# Nanobody edits against a nucleoside triphosphate pyrophosphohydrolase

The binder covers a mostly helical surface of nucleoside triphosphate pyrophosphohydrolase from Enterobacterales, where a cluster of acidic side chains lies beside aromatic and small nonpolar ones. All structures and binding effects here are computed, and none is measured.

Target sequence: MTQSTPLQRLLNIMKTLRDPQNGCPWDRKQTFATIAPYTLEETYEVLDAIERQDYADLRDELGDLLFQVVFYAQMGQEQGLFDFDEVCNAISDKLERRHPHIFGDADAAG

Starting nanobody: QVQLQESGGGLVQAGGSLRLSCAASGNIRDIRVMGWYRQAPGKEREFVAAIARRGFTTYADSVKGRFTISRDNAKNTVYLQMNSLKPEDTAVYYCASDYGGYWGQGTQVTVSS

In silico complex, binder last:
């Protein structure tokens, strides 16, 4: 199950879309700058779905927003800058520091 | 399904201007970002400019200051105003939308010296 989790499925799809030989011509040519307009729009679609209380649309728009993070992480990995795990660990470490009343003596022995 | 149709290409002398249009039709409510790409003979297709529905724009370095992308949401049309054209701008220009899922047929821009 570890290699077929929904998250791993999404990460694998993104890697496939950016494959240099068999990927999507559009996806594999994108950069941080060219994806930024999509990140703006998908964020606003999430806010709109919340305002309308349309929770089916909210689920779908959260997926589009999550895909932005997955896209950036794939590009980061290709350039040796960071990967998806590092993004996750960075925010996890921050949240543990900010909530010592929950995670006080626990450490990142993950 | 979305259809994209470019127009406005042609022959122009170096230093001249052209304005490209890309009209979108079909299920346009799903279109979040529209953009322009170009392909010169024997070269790979390259990014030119993109505009989000809410007006945020991004440009390739090679066209900054010379090209302006804009959109008319009422007409579902995106424009590329190309000023100070150079021979190296010669290419087929393609309109694209939504993660490369929709492409126009292309319009030829030829800049003579």
């Amino acid at each position: 199950m570890t290699q077929s989790t929904p998250l791993q499925r999404l990460l694998n799809i993104m890697k496939t879309l950016r494959d240099p030989q068999n990927g999507c011509p559009w996806d594999r040519k994108q950069t941080f700058a060219t994806i930024a307009p999509y990140t703006l729009e998908e964020t606003y679609e999430v806010l709109d779905a919340i305002e309308r209380q349309d929770y089916a649309d909210l689920r779908d728009e959260l997926g589009d927003l999550l895909f932005q993070v997955v896209f950036y992480a794939q590009m980061g990995q290709e350039q040796g800058l960071f990967d998806f795990d590092e993004v996750c660990n960075a925010i996890s470490d921050k949240l543990e520091r900010r909530h010592p009343h929950i995670f006080g003596d626990a450490d990142a022995a993950g | 399904q979305v259809q994209l149709q470019e127009s406005g290409g042609g022959l122009v002398q170096a230093g001249g201007s052209l304005r490209l249009s890309c009209a979108a039709s079909g299920n346009i409510r799903d279109i979040r970002v529209m953009g322009w790409y170009r392909q010169a003979p024997g070269k790979e297709r390259e990014f030119v400019a993109a505009i989000a529905r809410r007006g945020f724009t991004t440009y390739a370095d090679s066209v900054k200051g010379r090209f302006t992308i804009s959109r008319d949401n009422a007409k579902n049309t995106v424009y590329l105003q190309m000023n100070s054209l150079k021979p190296e701008d010669t290419a087929v220009y393609y309109c694209a939308s939504d993660y490369g899922g929709y492409w126009g047929q292309g319009t030829q821009v030829t800049v003579s010296s």

Numbering runs sequentially along each chain, without an antibody numbering scheme. Every edit is made to the binder, and each round starts from the template, meaning the best design so far.

## Round 1: F56M

Binder F56, in CDR2, rests on target A36, P37 and L40. The predicted affinity flag for F56M is up. Methionine keeps all three contacts, and its flexible chain may fit this nonpolar patch better than a rigid ring. M56 joins the template.

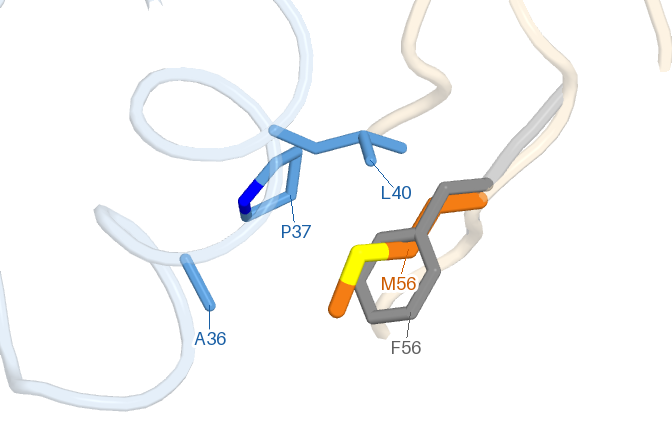
F56M beside target A36, P37 and L40, with the old side chain gray, the new one orange and target residues blue. Dashes in these pictures mark polar contacts in a single prediction; some don't hold up in repeat predictions, and the text doesn't count them.

## Round 2: Y99R and G100L

In CDR3, Y99 lies against target W26, Y38 and F67, hydrogen-bonds to E42 and Q68, and makes a backbone hydrogen bond to Y38. Its neighbor G100 grazes target W26. The variant is annotated as affinity-lowering in the prediction.

Arginine keeps only the W26 and Y38 packing and the Q68 bond. L100 finds no steady partner, and binder W103 loses target W26. The thinner aromatic packing may explain the drop, though either edit could contribute. The template stays.

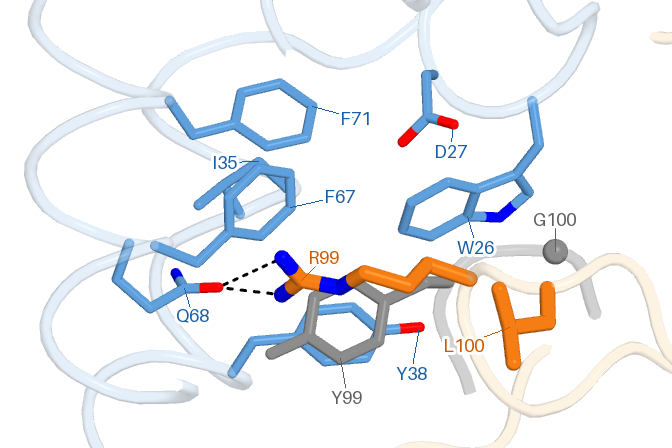
Y99R and G100L near target W26, Y38, F67 and Q68.

## Round 3: M34I

CDR1 residue M34 has no steady target contact. My read on the M34I prediction is probably no real difference in affinity. Isoleucine also stays off the interface, as suits a neutral hydrophobic swap. The template keeps M34.

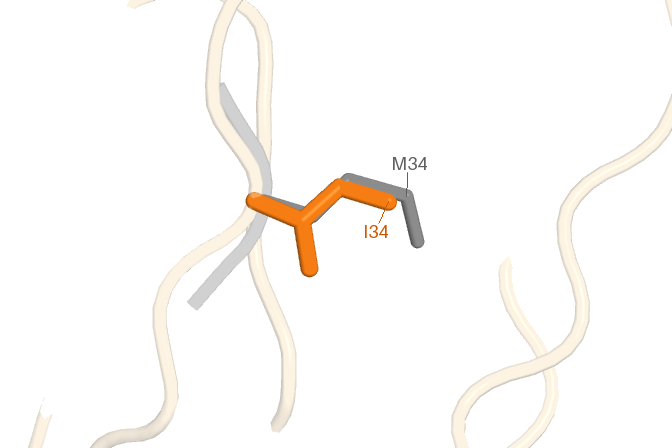
M34I, with no target residue close enough to draw.

## Round 4: R54K and G100S

R54, in CDR2, meets target E41 through a salt bridge, a backbone hydrogen bond and packing, and also leans on Y44. G100 brushes target W26. The model estimates that the pair greatly diminishes binding.

No reliable pose emerges. Lysine keeps the charge but lacks arginine's flat guanidinium group, while serine may restrict the CDR3 backbone. Neither edit is kept.

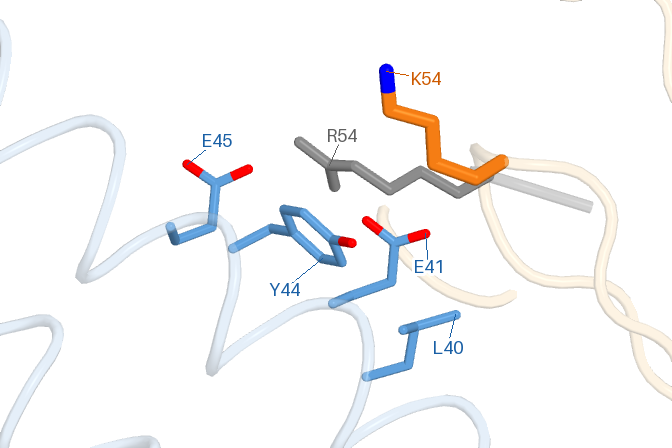
R54K near target E41 and Y44, with the variant laid onto the earlier design's pose.

## Round 5: M56F and T57A

M56 covers target A36, P37 and L40, while the adjacent T57 has no steady contact. The predicted affinity of this variant trails the template's. Its placement is uncertain. Undoing round 1 plausibly costs something, but the starting design docked with F56, so T57A may matter too. Both are dropped.

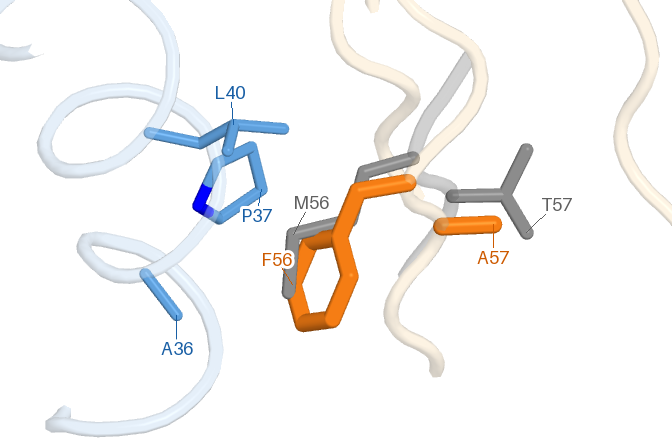
M56F and T57A near target A36, P37 and L40.

## Round 6: V33S and M56Y

V33, in CDR1, sits on target P37 and Y38, and M56 covers the neighboring nonpolar patch. So, variant versus template: the variant is predicted to bind far more weakly. It has no dependable pose. Both edits bring hydroxyls to hydrophobic contacts, a possible shared cost, and both are discarded.

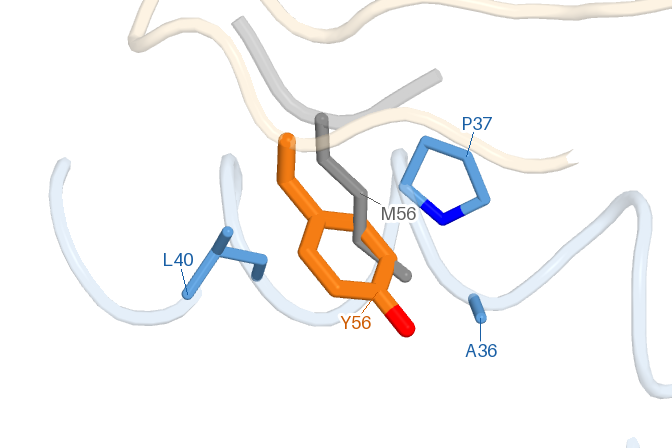
M56Y beside target A36, P37 and L40.

## Round 7: D98F and G100S

In CDR3, D98 just reaches target Y38, and G100 just reaches target W26. The predicted affinity flag is sharply down. The binder cannot be placed with confidence, and such light original contacts do not explain why. A change in loop shape is possible. The template stays.

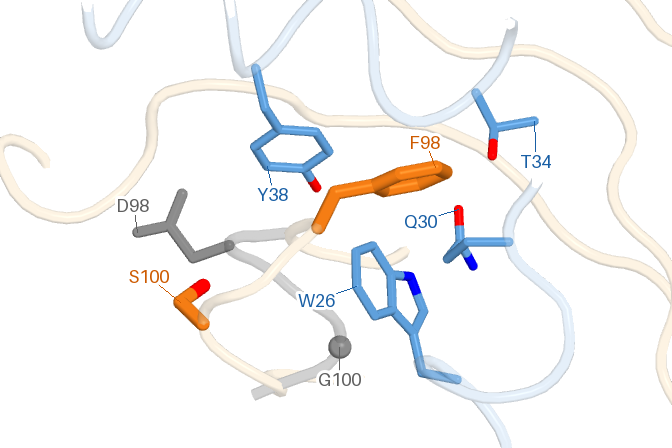
D98F and G100S near target W26 and Y38, with the variant laid onto the earlier design's pose.

## Round 8: Y99M

Y99 links the target's W26, Y38 and F67 to its polar E42 and Q68. Y99M is annotated as strongly affinity-lowering in the prediction. No convincing complex forms. This lone edit suggests that hydrophobic bulk cannot replace the ring and hydroxyl, and Y99 stays.

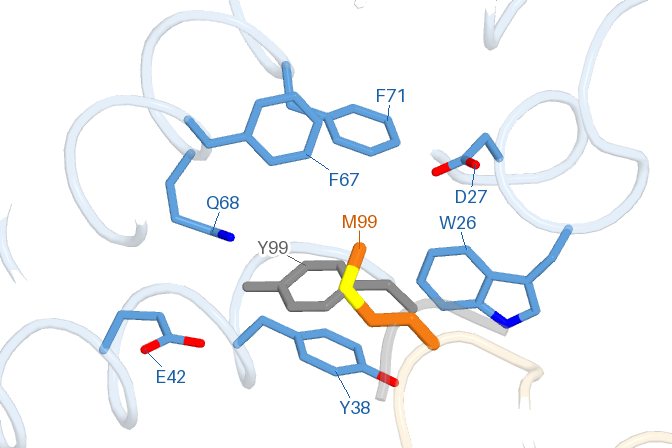
Y99M among target W26, Y38, E42, F67 and Q68.

## Round 9: R54L and Y99N

R54 pairs with target E41, and Y99 occupies the target's aromatic cluster. My read is probably a large loss in predicted affinity. The pose is unresolved. Leucine cannot form the salt bridge and asparagine offers little packing surface, so either could be responsible. Neither is kept.

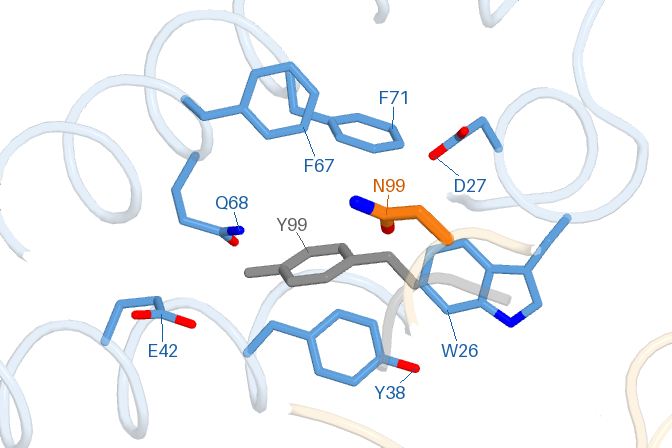
Y99N among target W26, Y38, E42, F67 and Q68.

## Round 10: Y99F

This edit removes only the hydroxyl of Y99, whose side chain hydrogen-bonds to target E42 and Q68. The model estimates that Y99F greatly diminishes binding. Even with the ring intact, there is no trustworthy pose, which suggests that those polar partners need a hydrogen-bonding group. Y99 stays.

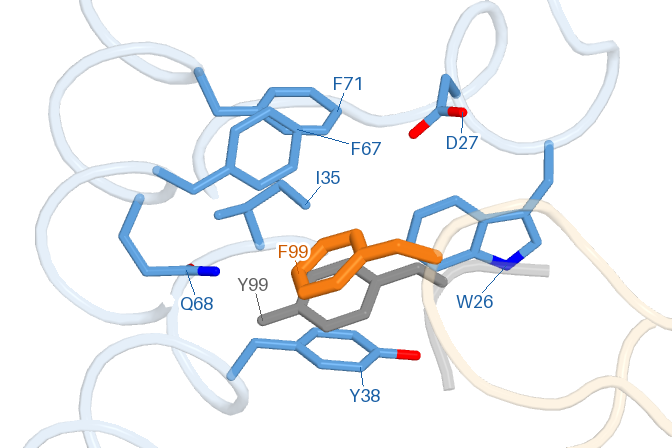
Y99F among target W26, Y38, F67 and Q68.

## Round 11: R32E and Y99S

R32, in CDR1, lies along target E41 and E45 and forms salt bridges with E42 and E61. Y99 spans the aromatic cluster. The predicted affinity falls far below the template's, and no clear pose remains. Glutamate probably repels the acidic patch, while serine gives up the ring. Both edits are dropped.

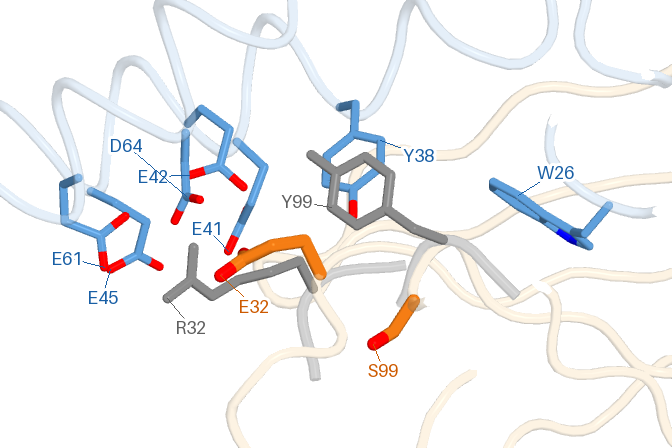
R32E and Y99S near target W26, Y38, E42 and E61.

## Round 12: I31N and G101E

Neither I31 in CDR1 nor G101 in CDR3 touches the target steadily. So, variant versus template: the variant is predicted to bind tighter.

The new side chains also lack steady contacts. However, binder R29 gains salt bridges to target D57 and E61, and R32 gains one to target E45. A shift in CDR1 may present these arginines better, but neither edit can be credited alone. Both enter the template.

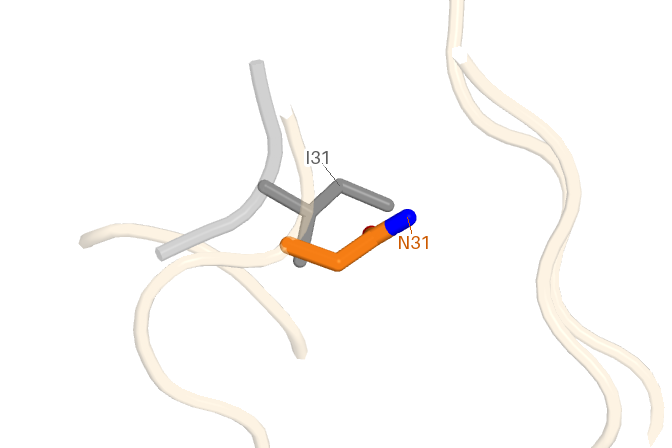
I31N, with no target residue close enough to draw.

## Round 13: V33I and Y99S

V33 contacts target P37 and Y38, and Y99 also packs against that Y38. The predicted affinity flag is steeply down, with no settled pose. Losing tyrosine could account for this, so the effect of the larger isoleucine stays unknown. The template is unchanged.

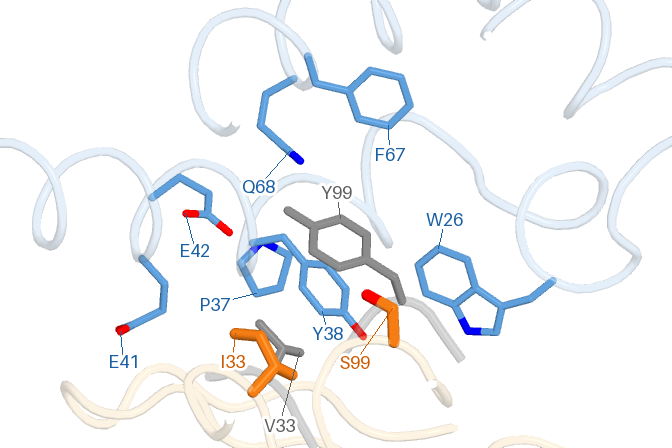
Y99S and V33I near target W26, P37, Y38 and F67.

## Round 14: R32G and G100V

R32 now forms salt bridges with target E42, E45, E61 and D64, while G100 skims target W26. The variant is annotated as strongly affinity-lowering in the prediction. Its docking is unreliable. Glycine removes the charge behind that network, and valine may also strain CDR3. Neither is carried forward.

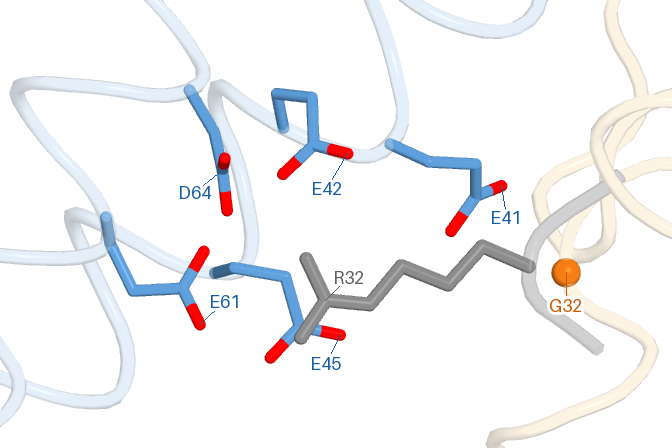
R32G facing target E42, E45, E61 and D64.

## Round 15: R32H and R54F

R32 reaches into the target's acidic cluster, and R54 engages target E41 and Y44. My read is probably a large loss in predicted affinity. No credible pose appears. Histidine is shorter and mostly neutral, and phenylalanine is uncharged, so both sets of salt bridges are likely lost. Both arginines stay.

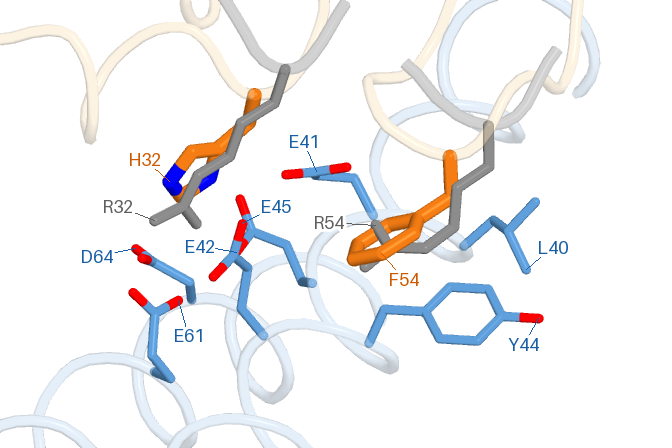
R32H and R54F near target E41, E42, Y44 and E61.

## Round 16: A52V and R54W

A52, in CDR2, fits against target P37 and E41, and R54 also holds that E41. The model estimates that the pair severely diminishes binding and cannot settle on a pose. Valine may crowd a close contact, while tryptophan gives up the charge pair. Both are discarded.

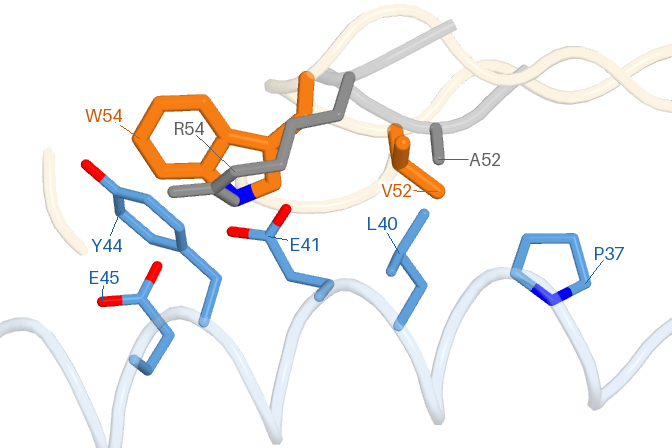
R54W and A52V near target P37, E41 and Y44.

## Round 17: M34I and D98R

M34 lies off the interface, and D98 only grazes target Y38. The predicted affinity of this variant exceeds the template's.

I34 remains out of contact and R98 still only brushes Y38, so direct contacts do not explain the gain. M34I was neutral on an earlier template, which points tentatively to D98R. Swapping negative charge for positive may suit this acidic surface. Both edits join the template.

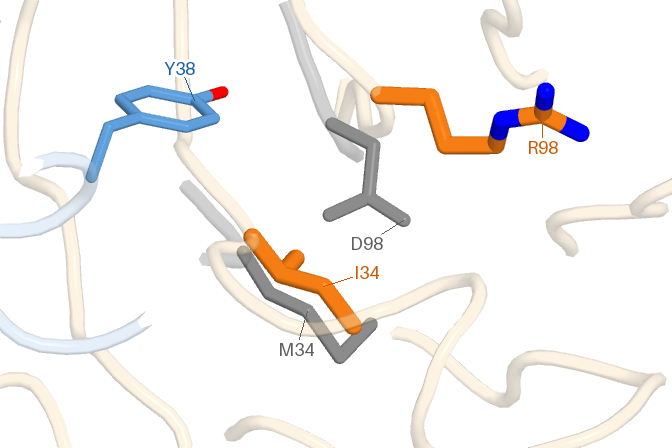
D98R and M34I, with target Y38 drawn.

## Round 18: A52S and Y99S

A52 touches target P37 and E41, and Y99 holds its aromatic and polar contacts. So, variant versus template: the variant is predicted to bind far more weakly.

S52 hydrogen-bonds to target E41 but leaves P37, and S99 has no steady contact. Binder Y37 trades target W26 for a hydrogen bond to Q30, R98 settles on target W26, and V33 gains a backbone hydrogen bond to target Y38. This rearrangement apparently cannot make up for the tyrosine. The template stays.

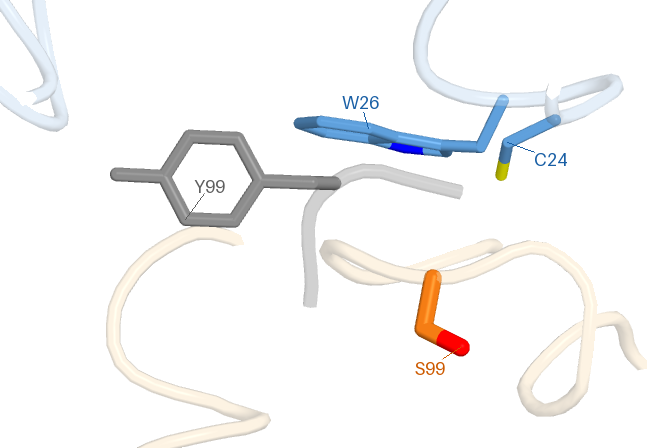
Y99S near target C24 and W26, with the old binder laid onto the new pose.

## Round 19: M56F and E101A

M56 now touches target A36 and L40, while E101 has no steady partner. The predicted affinity flag is sharply down.

F56 adds contact with target P37 and A101 stays out of contact, so the contacts do not explain the loss. The direction agrees with round 1, although E101A may contribute. Neither edit is kept.

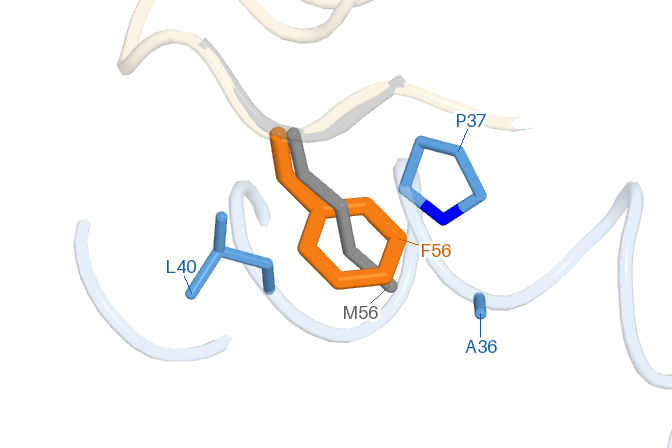
M56F beside target A36, P37 and L40.

## The final design

The best design comes from round 17 and carries I31N, M34I, F56M, D98R and G101E. It is predicted to bind far better than the starting nanobody, with moderate confidence in the modelled interface.

Final nanobody: QVQLQESGGGLVQAGGSLRLSCAASGNIRDNRVIGWYRQAPGKEREFVAAIARRGMTTYADSVKGRFTISRDNAKNTVYLQMNSLKPEDTAVYYCASRYGEYWGQGTQVTVSS

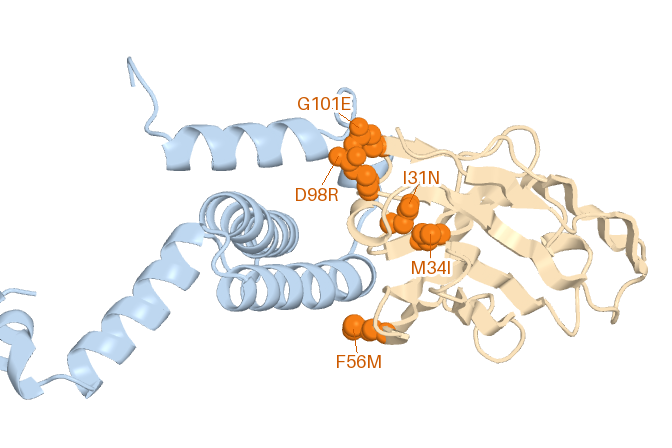
The final complex, with the target pale blue, the binder pale orange and side chains that differ from the start as orange spheres.

## What the target wants

The predictions favor arginines facing the target's acidic surface. Binder R32 pairs with target E42, E45, E61 and D64, R53 with E41 and E45, and R54 with E41 and D48. Binder R29 adds bridges to target E45, D57 and E61, although it lies near the target's like-charged R52. Every variant replacing R32 or R54 fared far worse, though each carried a second edit.

The clearest preference is tyrosine at binder position 99, with its ring against target W26, Y38 and F67 and its hydroxyl toward E42 and Q68. Framework Y37 and W103 complete the packing around target W26.

Over target A36 to L40, the predictions favor methionine at binder position 56, with small nonpolar V33 and A52 nearby. Positions 31, 98 and 101 are worth varying despite little direct contact. The predictions argue against replacing Y99, removing the interface arginines or returning to an aromatic ring at 56. They also suggest caution at G100, whose replacements appeared only in paired edits that scored below the template.